User: The target is the carrier domain of the nonribosomal peptide synthetase sidC from Aspergillus fumigatus.

Target sequence: EKALELRTLVLDLVAQTTGQDISVIKPNTSLYTLGLDSLGSMQFLQKLRDKSLHNLSVGDVLQSNTVNGLLTLILNGK

Starting minibinder: SEIERELERELLEIFSLADRLSREKGIDRSIRRDFQQALHKYAYYLRQGDPDGLEAALRAMKEVVRRLKAQ

A model of the two together, with the target as the first chain:
Amino acid sequence: EKALELRTLVLDLVAQTTGQDISVIKPNTSLYTLGLDSLGSMQFLQKLRDKSLHNLSVGDVLQSNTVNGLLTLILNGK
Amino acid sequence: SEIERELERELLEIFSLADRLSREKGIDRSIRRDFQQALHKYAYYLRQGDPDGLEAALRAMKEVVRRLKAQ
Repeated sequence: EKALELRTLVLDLVAQTTGQDISVIKPNTSLYTLGLDSLGSMQFLQKLRDKSLHNLSVGDVLQSNTVNGLLTLILNGK
Repeated sequence: SEIERELERELLEIFSLADRLSREKGIDRSIRRDFQQALHKYAYYLRQGDPDGLEAALRAMKEVVRRLKAQ
């Protein structure tokens, strides 16, 4: 299913960017708490764009969002 | 707006360079902090709809990249 595949992709990119094991990344935890500062958030945005996910802006990733919050933004096409 | 899309593209190019340099040579804490600060300014001016502020934030990021090259 597309939502599950997207969730898995986003979690994998968070894991790649933060160095965290994907198994410990909770969807309701903020990216800041996972250690994703503004530079890491920009790295994450670039990885999303490399995967043809262009729905998030620089402003979106620089907020203190959770994985679920970012998924909602991507799925809504905003 | 067209201007905001152009500035965002420029930001992504600047960041891609900064990211590569940081991976290759590391990044001093003060340089990293100043880049983060410039990114926060960019996000602020984006919410305000202020393209002059966006350009100023980009200029600050370019200066940080210059410092990163020199470290």

Reply: The structures and binding effects here are computed predictions, so experiments might show something different.

User: The first trial changes binder Glu8 to Lys, Leu39 to Gly and Leu46 to Thr. What happens?

Reply: Glu8 touches target Val58 and hydrogen-bonds to its backbone, binder Leu39 rests on target Ser38 and Met42, and Leu46 grazes target Gly59. The variant comes out far behind in the prediction, with no reliable placement on the target. Charge reversal or the packing lost with glycine could be responsible.

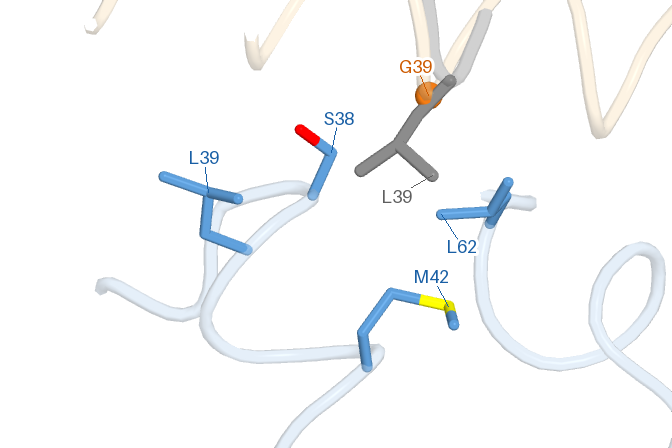
Leu39 to Gly is overlaid on the earlier pose, old side chain gray and new orange, with target Ser38, Leu39, Met42 and Leu62 blue. Here and below, any dashes link polar atoms that lie close in one sampled model; a bond that most other predictions lack is treated as absent in the text.

User: What about Glu8 to Val, Leu11 to His and Phe35 to Gln?

Reply: On the binder's first helix, Glu8 and Leu11 meet target Val58; on its second, Phe35 meets target Leu39. These substitutions are expected to reduce affinity sharply, and the new contacts are uncertain. Polar histidine and glutamine may suit those hydrophobic partners poorly.

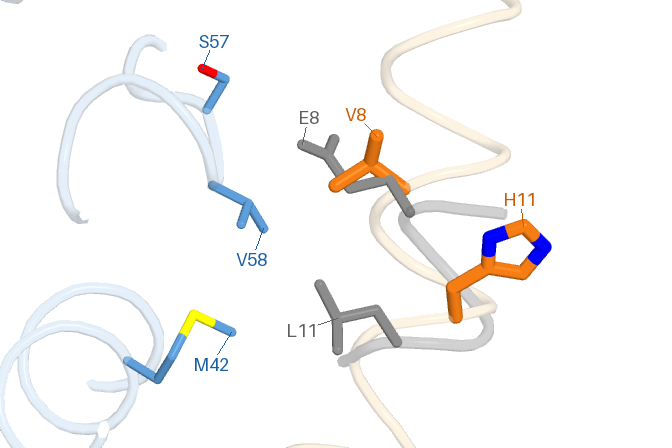
Glu8 to Val and Leu11 to His are overlaid near target Met42, Ser57 and Val58.

User: And Glu8 to Leu, Leu11 to Tyr and Ser16 to His?

Reply: Glu8 and Leu11 share target Val58, while Ser16 just brushes target Gln46. This design is predicted to bind much more weakly, without a dependable pose. Tyrosine may be too bulky at position 11, though its effect is not isolated.

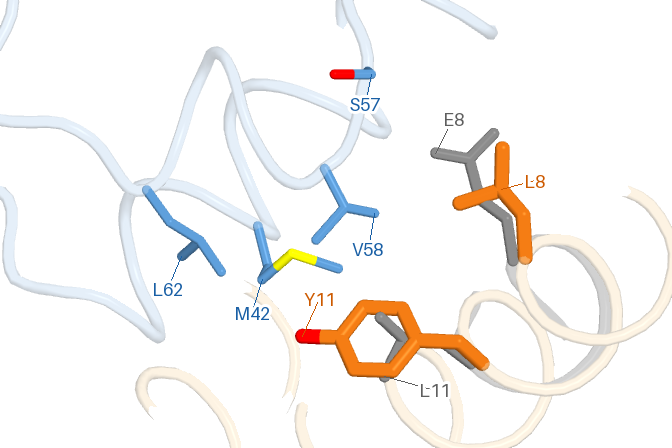
Glu8 to Leu and Leu11 to Tyr are overlaid near target Met42, Val58 and Leu62.

User: How do Leu11 to Glu, Leu12 to Ala and Gln36 to Tyr fare?

Reply: Both leucines contact target Val58, Leu12 also reaches target Arg49, and Gln36 hydrogen-bonds to target Asp37. The result is far inferior by the score, and its docking is unresolved. Adding charge and removing bulk probably spoils the hydrophobic packing.

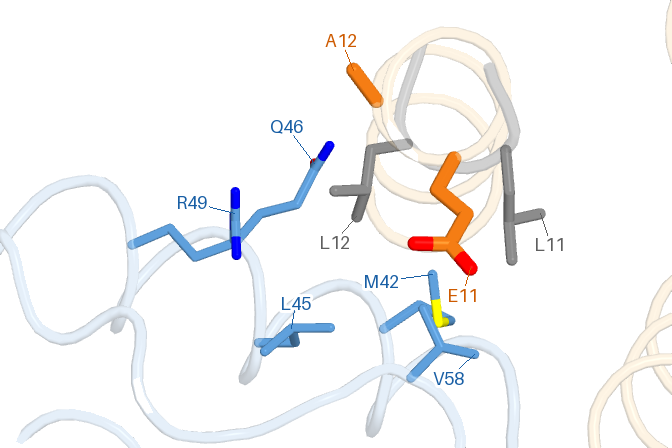
Leu11 to Glu and Leu12 to Ala are overlaid beside target Met42, Arg49 and Val58.

User: What follows from Leu12 to Met, Phe15 to Gln and Arg32 to Leu?

Reply: Leu12 touches target Arg49 and Val58, Phe15 spans target Leu39, Met42, Gln43 and Gln46, and Arg32 forms a salt bridge with target Asp37. The set is predicted to impair binding severely. No clear interface emerges, plausibly because both the broad ring and the charge pair are gone.

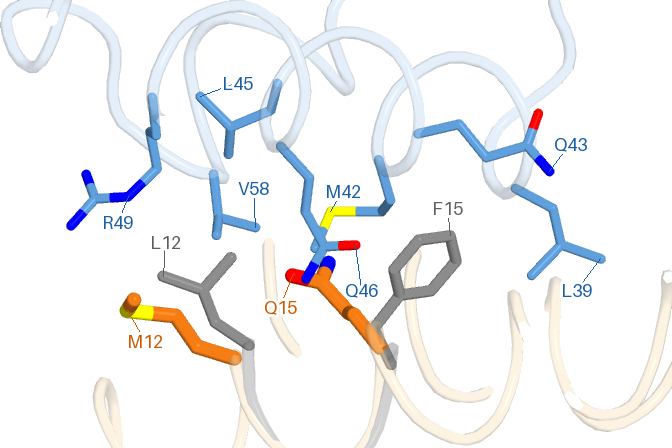
Phe15 to Gln and Leu12 to Met are overlaid near target Leu39, Met42, Gln46 and Arg49.

User: What does Tyr42 to Asp do alone?

Reply: Binder Tyr42, on the second helix, lies against target Val58. The variant comes out far behind in the prediction and lacks a trustworthy pose. A short, charged side chain probably cannot replace the ring's cover over that valine.

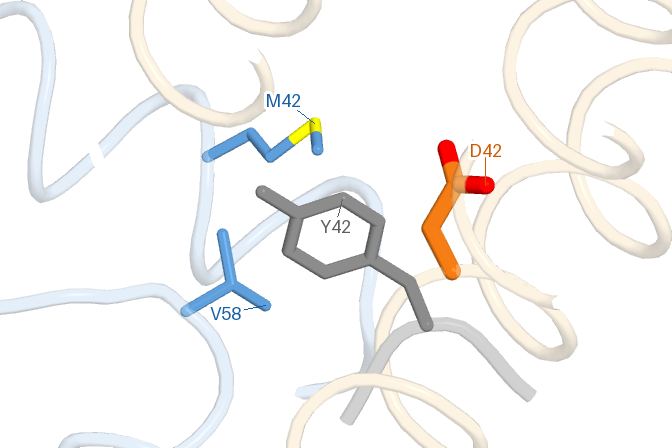
Tyr42 to Asp is shown with target Met42 and Val58.

User: How about Glu8 to Arg, Phe35 to Leu and Gln36 to Ile?

Reply: Glu8 bonds to the backbone of target Val58, Phe35 leans on target Leu39, and Gln36 bonds to target Asp37. The combination is expected to reduce affinity greatly. Its contacts cannot be assigned, but isoleucine has no side-chain hydrogen bond to offer, which may contribute.

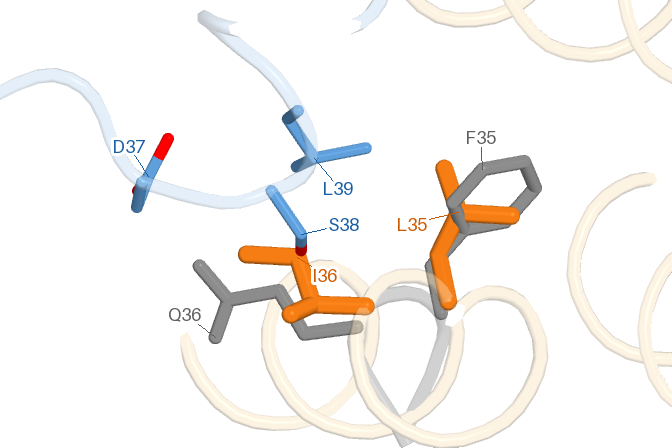
Gln36 to Ile and Phe35 to Leu are overlaid beside target Asp37, Ser38 and Leu39.

User: And Gln37 to Arg?

Reply: Binder Gln37, on the second helix, has no consistent target partner. The variant comes out about level in the prediction, so the starting sequence remains the best design so far. Arginine finds no lasting partner either, which likely explains the tie.

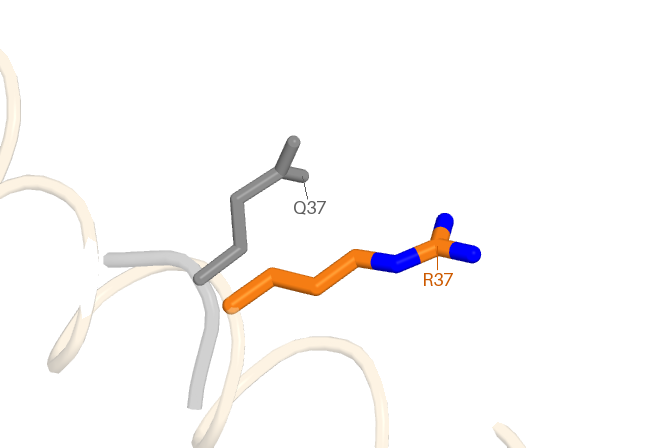
Gln37 to Arg is shown with no target residue close enough to draw.

User: What about Glu8 to Tyr, Leu12 to Trp and Phe15 to Met?

Reply: Glu8 and Leu12 meet target Val58, while Phe15 covers the target helix around Met42. This design is predicted to bind far more weakly, with no settled arrangement. Tryptophan may crowd the site, or methionine may cover it less well than a ring.

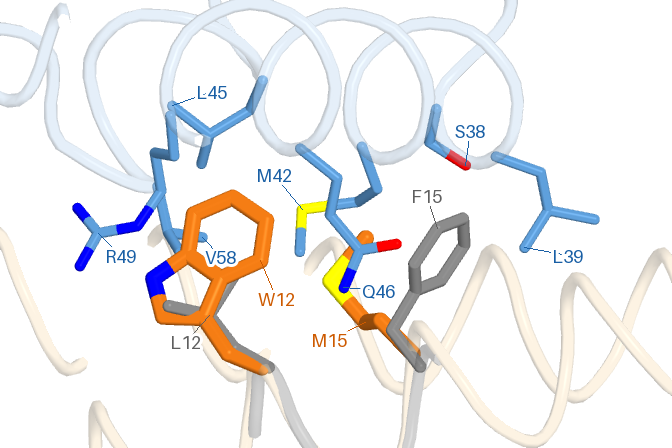
Leu12 to Trp and Phe15 to Met are overlaid near target Met42, Leu45, Arg49 and Val58.

User: What comes of Leu12 to Phe, Phe35 to Ala and Gln36 to Tyr?

Reply: Leu12 contacts target Arg49 and Val58, Phe35 and Gln36 both touch target Leu39, and Gln36 bonds to target Asp37. By the score, the variant is greatly inferior, and its pose is unreliable. Disruption around target Leu39 could suffice, so this says little about phenylalanine at position 12.

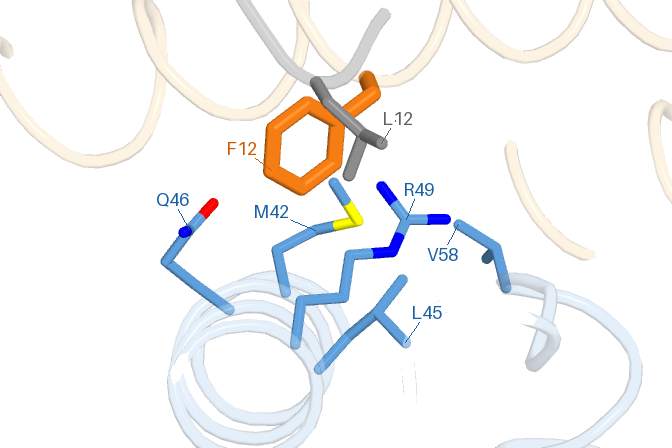
Leu12 to Phe is shown with target Met42, Leu45, Gln46, Arg49 and Val58.

User: And Gln36 to Leu, Leu39 to Met and Leu46 to Arg?

Reply: Gln36 bonds to target Asp37, binder Leu39 sits against target Ser38 and Met42, and Leu46 skims target Gly59. These substitutions are predicted to impair binding heavily, leaving no credible placement. One possible cost is putting nonpolar leucine beside the charged aspartate.

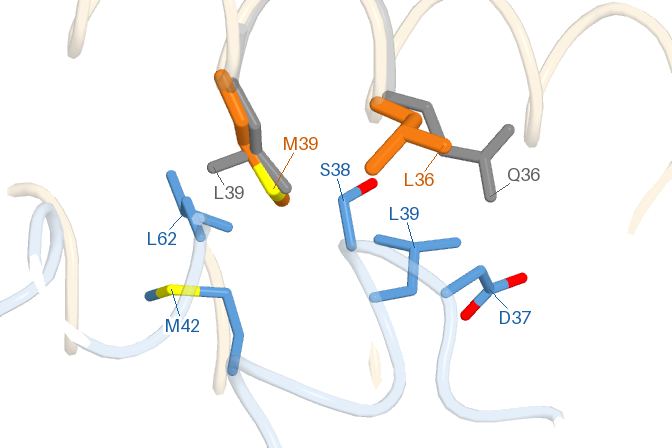
Leu39 to Met and Gln36 to Leu are overlaid beside target Asp37, Ser38 and Met42.

User: What does Gln36 to Asn do?

Reply: Gln36 touches target Asp37 and Leu39, hydrogen-bonding to the former. The substitution is expected to enhance affinity and gives the best design so far. Asn36 keeps that bond and adds bonds to the backbone of target Ser38 and Leu39, while the backbone of binder Ala43 gains one to target Gln63. Being one carbon shorter apparently positions the amide well at the start of the target helix, where backbone groups lack partners.

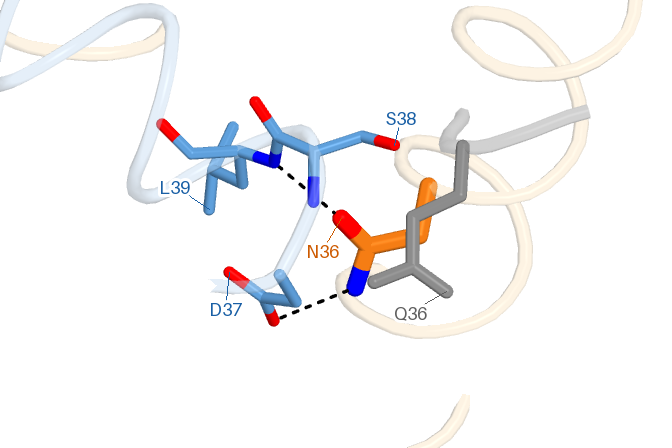
Gln36 to Asn is shown with target Asp37, Ser38 and Leu39.

User: With Asn36 kept, what about Glu8 to Asp, Phe15 to Tyr and Phe35 to Ala?

Reply: Glu8 bonds to the backbone of target Val58, Phe15 covers target Leu39, Met42 and Gln43, and Phe35 also meets that leucine. The variant comes out far behind the best design so far in the prediction, with its contacts undetermined. Aspartate may fall short, and alanine probably leaves a gap, but the three effects cannot be separated.

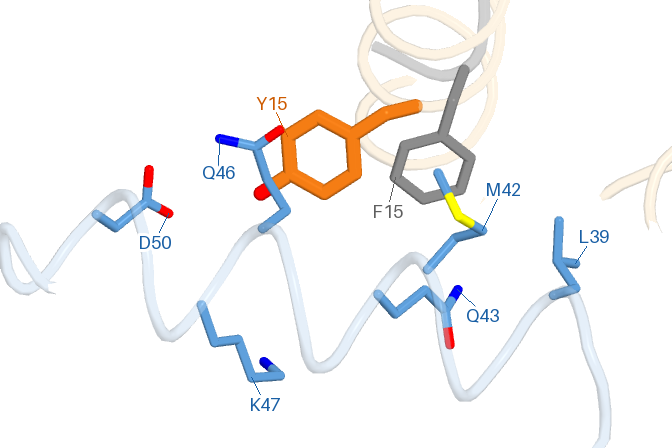
Phe15 to Tyr is overlaid near target Leu39, Met42, Gln43 and Gln46.

User: How do Leu12 to Tyr, Phe15 to Tyr and Ser16 to Leu fare?

Reply: Leu12 now touches only target Val58, Phe15 covers target Leu39, Met42 and Gln43, and Ser16 has no regular partner. This design is predicted to bind more tightly, and all three substitutions carry forward.

Tyr12 spreads across target Met42, Leu45, Arg49 and Val58. Tyr15 keeps the ring's contacts and hydrogen-bonds to target Gln46, which Leu16 also touches. Elsewhere, Glu8 bonds to the backbone of target Gly59, Leu46 meets that glycine, and Asn36 nestles against target Leu39. The bonds from Asp19 to target Gln43 and Asn36 to target Asp37 disappear, as does Tyr42's contact with target Val58. Broader packing likely outweighs those losses. No single substitution earns the credit, but Tyr15 is evidently tolerated in this company.

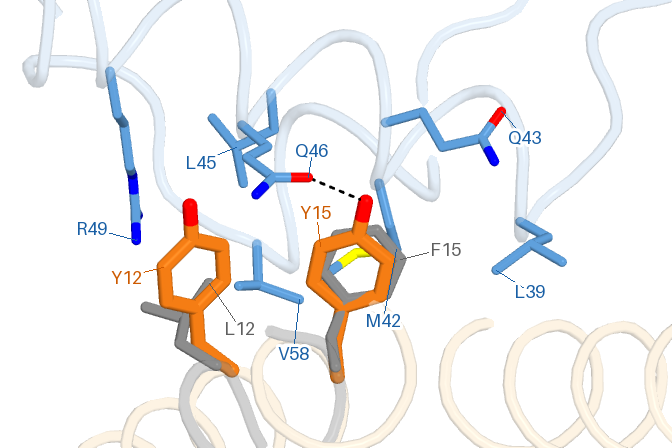
Phe15 to Tyr and Leu12 to Tyr are shown with target Met42, Leu45, Gln46, Arg49 and Val58.

User: What about Ala18 to Val, His40 to Asp and Glu63 to Arg?

Reply: His40 only grazes target Ser38; binder Ala18 and Glu63, on the first and third helices, make no persistent target contact. The variant is superior by the score and becomes the best design so far. Asp40 hydrogen-bonds to target Ser38, while Val18 and Arg63 stay unengaged. Packing is lost between Asn36 and target Leu39, and between Leu46 and target Gly59. A carboxylate suits serine and may explain the gain, though indirect effects of the other two remain possible.

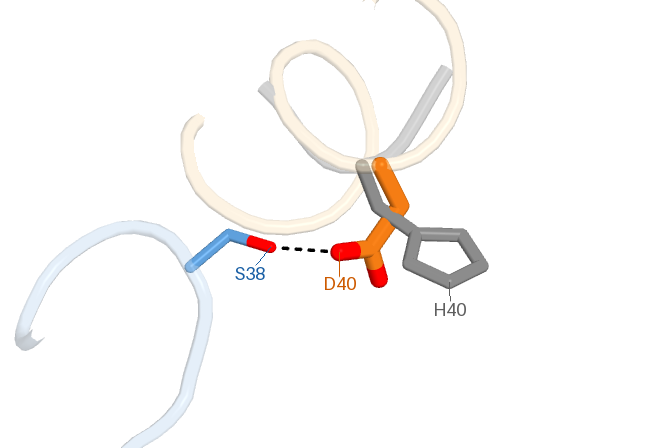
His40 to Asp is shown with target Ser38.

User: And Glu8 to Asn, Phe35 to Asp and Tyr42 to Phe?

Reply: Glu8 touches target Val58 and bonds to the backbone of target Gly59, Phe35 rests on target Leu39, and Tyr42 brushes target Leu62. The set is expected to reduce affinity steeply, with no convincing pose. Placing a charge against the target's Leu39 is one likely penalty.

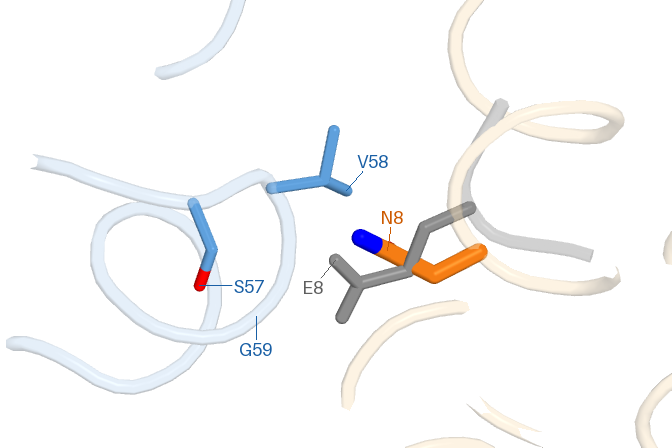
Glu8 to Asn is overlaid near target Ser57, Val58 and Gly59.

User: Which design is best overall?

Reply: It combines Gln36 to Asn, Leu12 to Tyr, Phe15 to Tyr, Ser16 to Leu, Ala18 to Val, His40 to Asp and Glu63 to Arg. It is predicted to bind far more tightly than the start, through a confidently modelled interface.

Final sequence: SEIERELERELYEIYLLVDRLSREKGIDRSIRRDFNQALDKYAYYLRQGDPDGLEAALRAMKRVVRRLKAQ

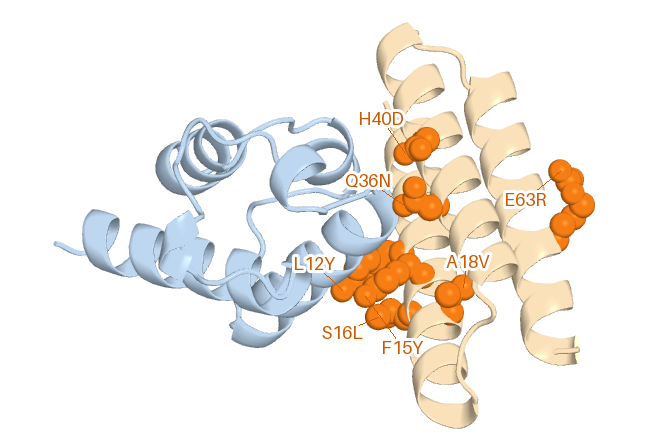
The final complex shows the target pale blue and the binder pale orange, with side chains that differ from the start as orange spheres.

User: What does this target want from a binder?

Reply: The predictions favor broad aromatic and hydrophobic cover over target Leu39, Met42, Leu45 and Val58. The binder supplies it through tyrosines at 12 and 15, leucines at 11 and 39, and Phe35. They also favor well-placed polar partners around that patch: Arg32 for target Asp37, the short amide of Asn36 for the backbone of target Ser38 and Leu39, Asp40 for target Ser38, and Glu8 for the backbone of target Gly59. In the final model, binder Tyr15, Leu16 and Asp19 engage target Gln46, while binder Leu46 and Arg47 rest against target Gln63.

The clearest thing to avoid is aspartate at binder position 42, which is predicted to impair binding greatly on its own. The predictions also disfavor replacing Glu8 or putting small or strongly polar side chains at binder positions 11, 12, 15, 35 and 39, although that evidence comes entirely from combined substitutions.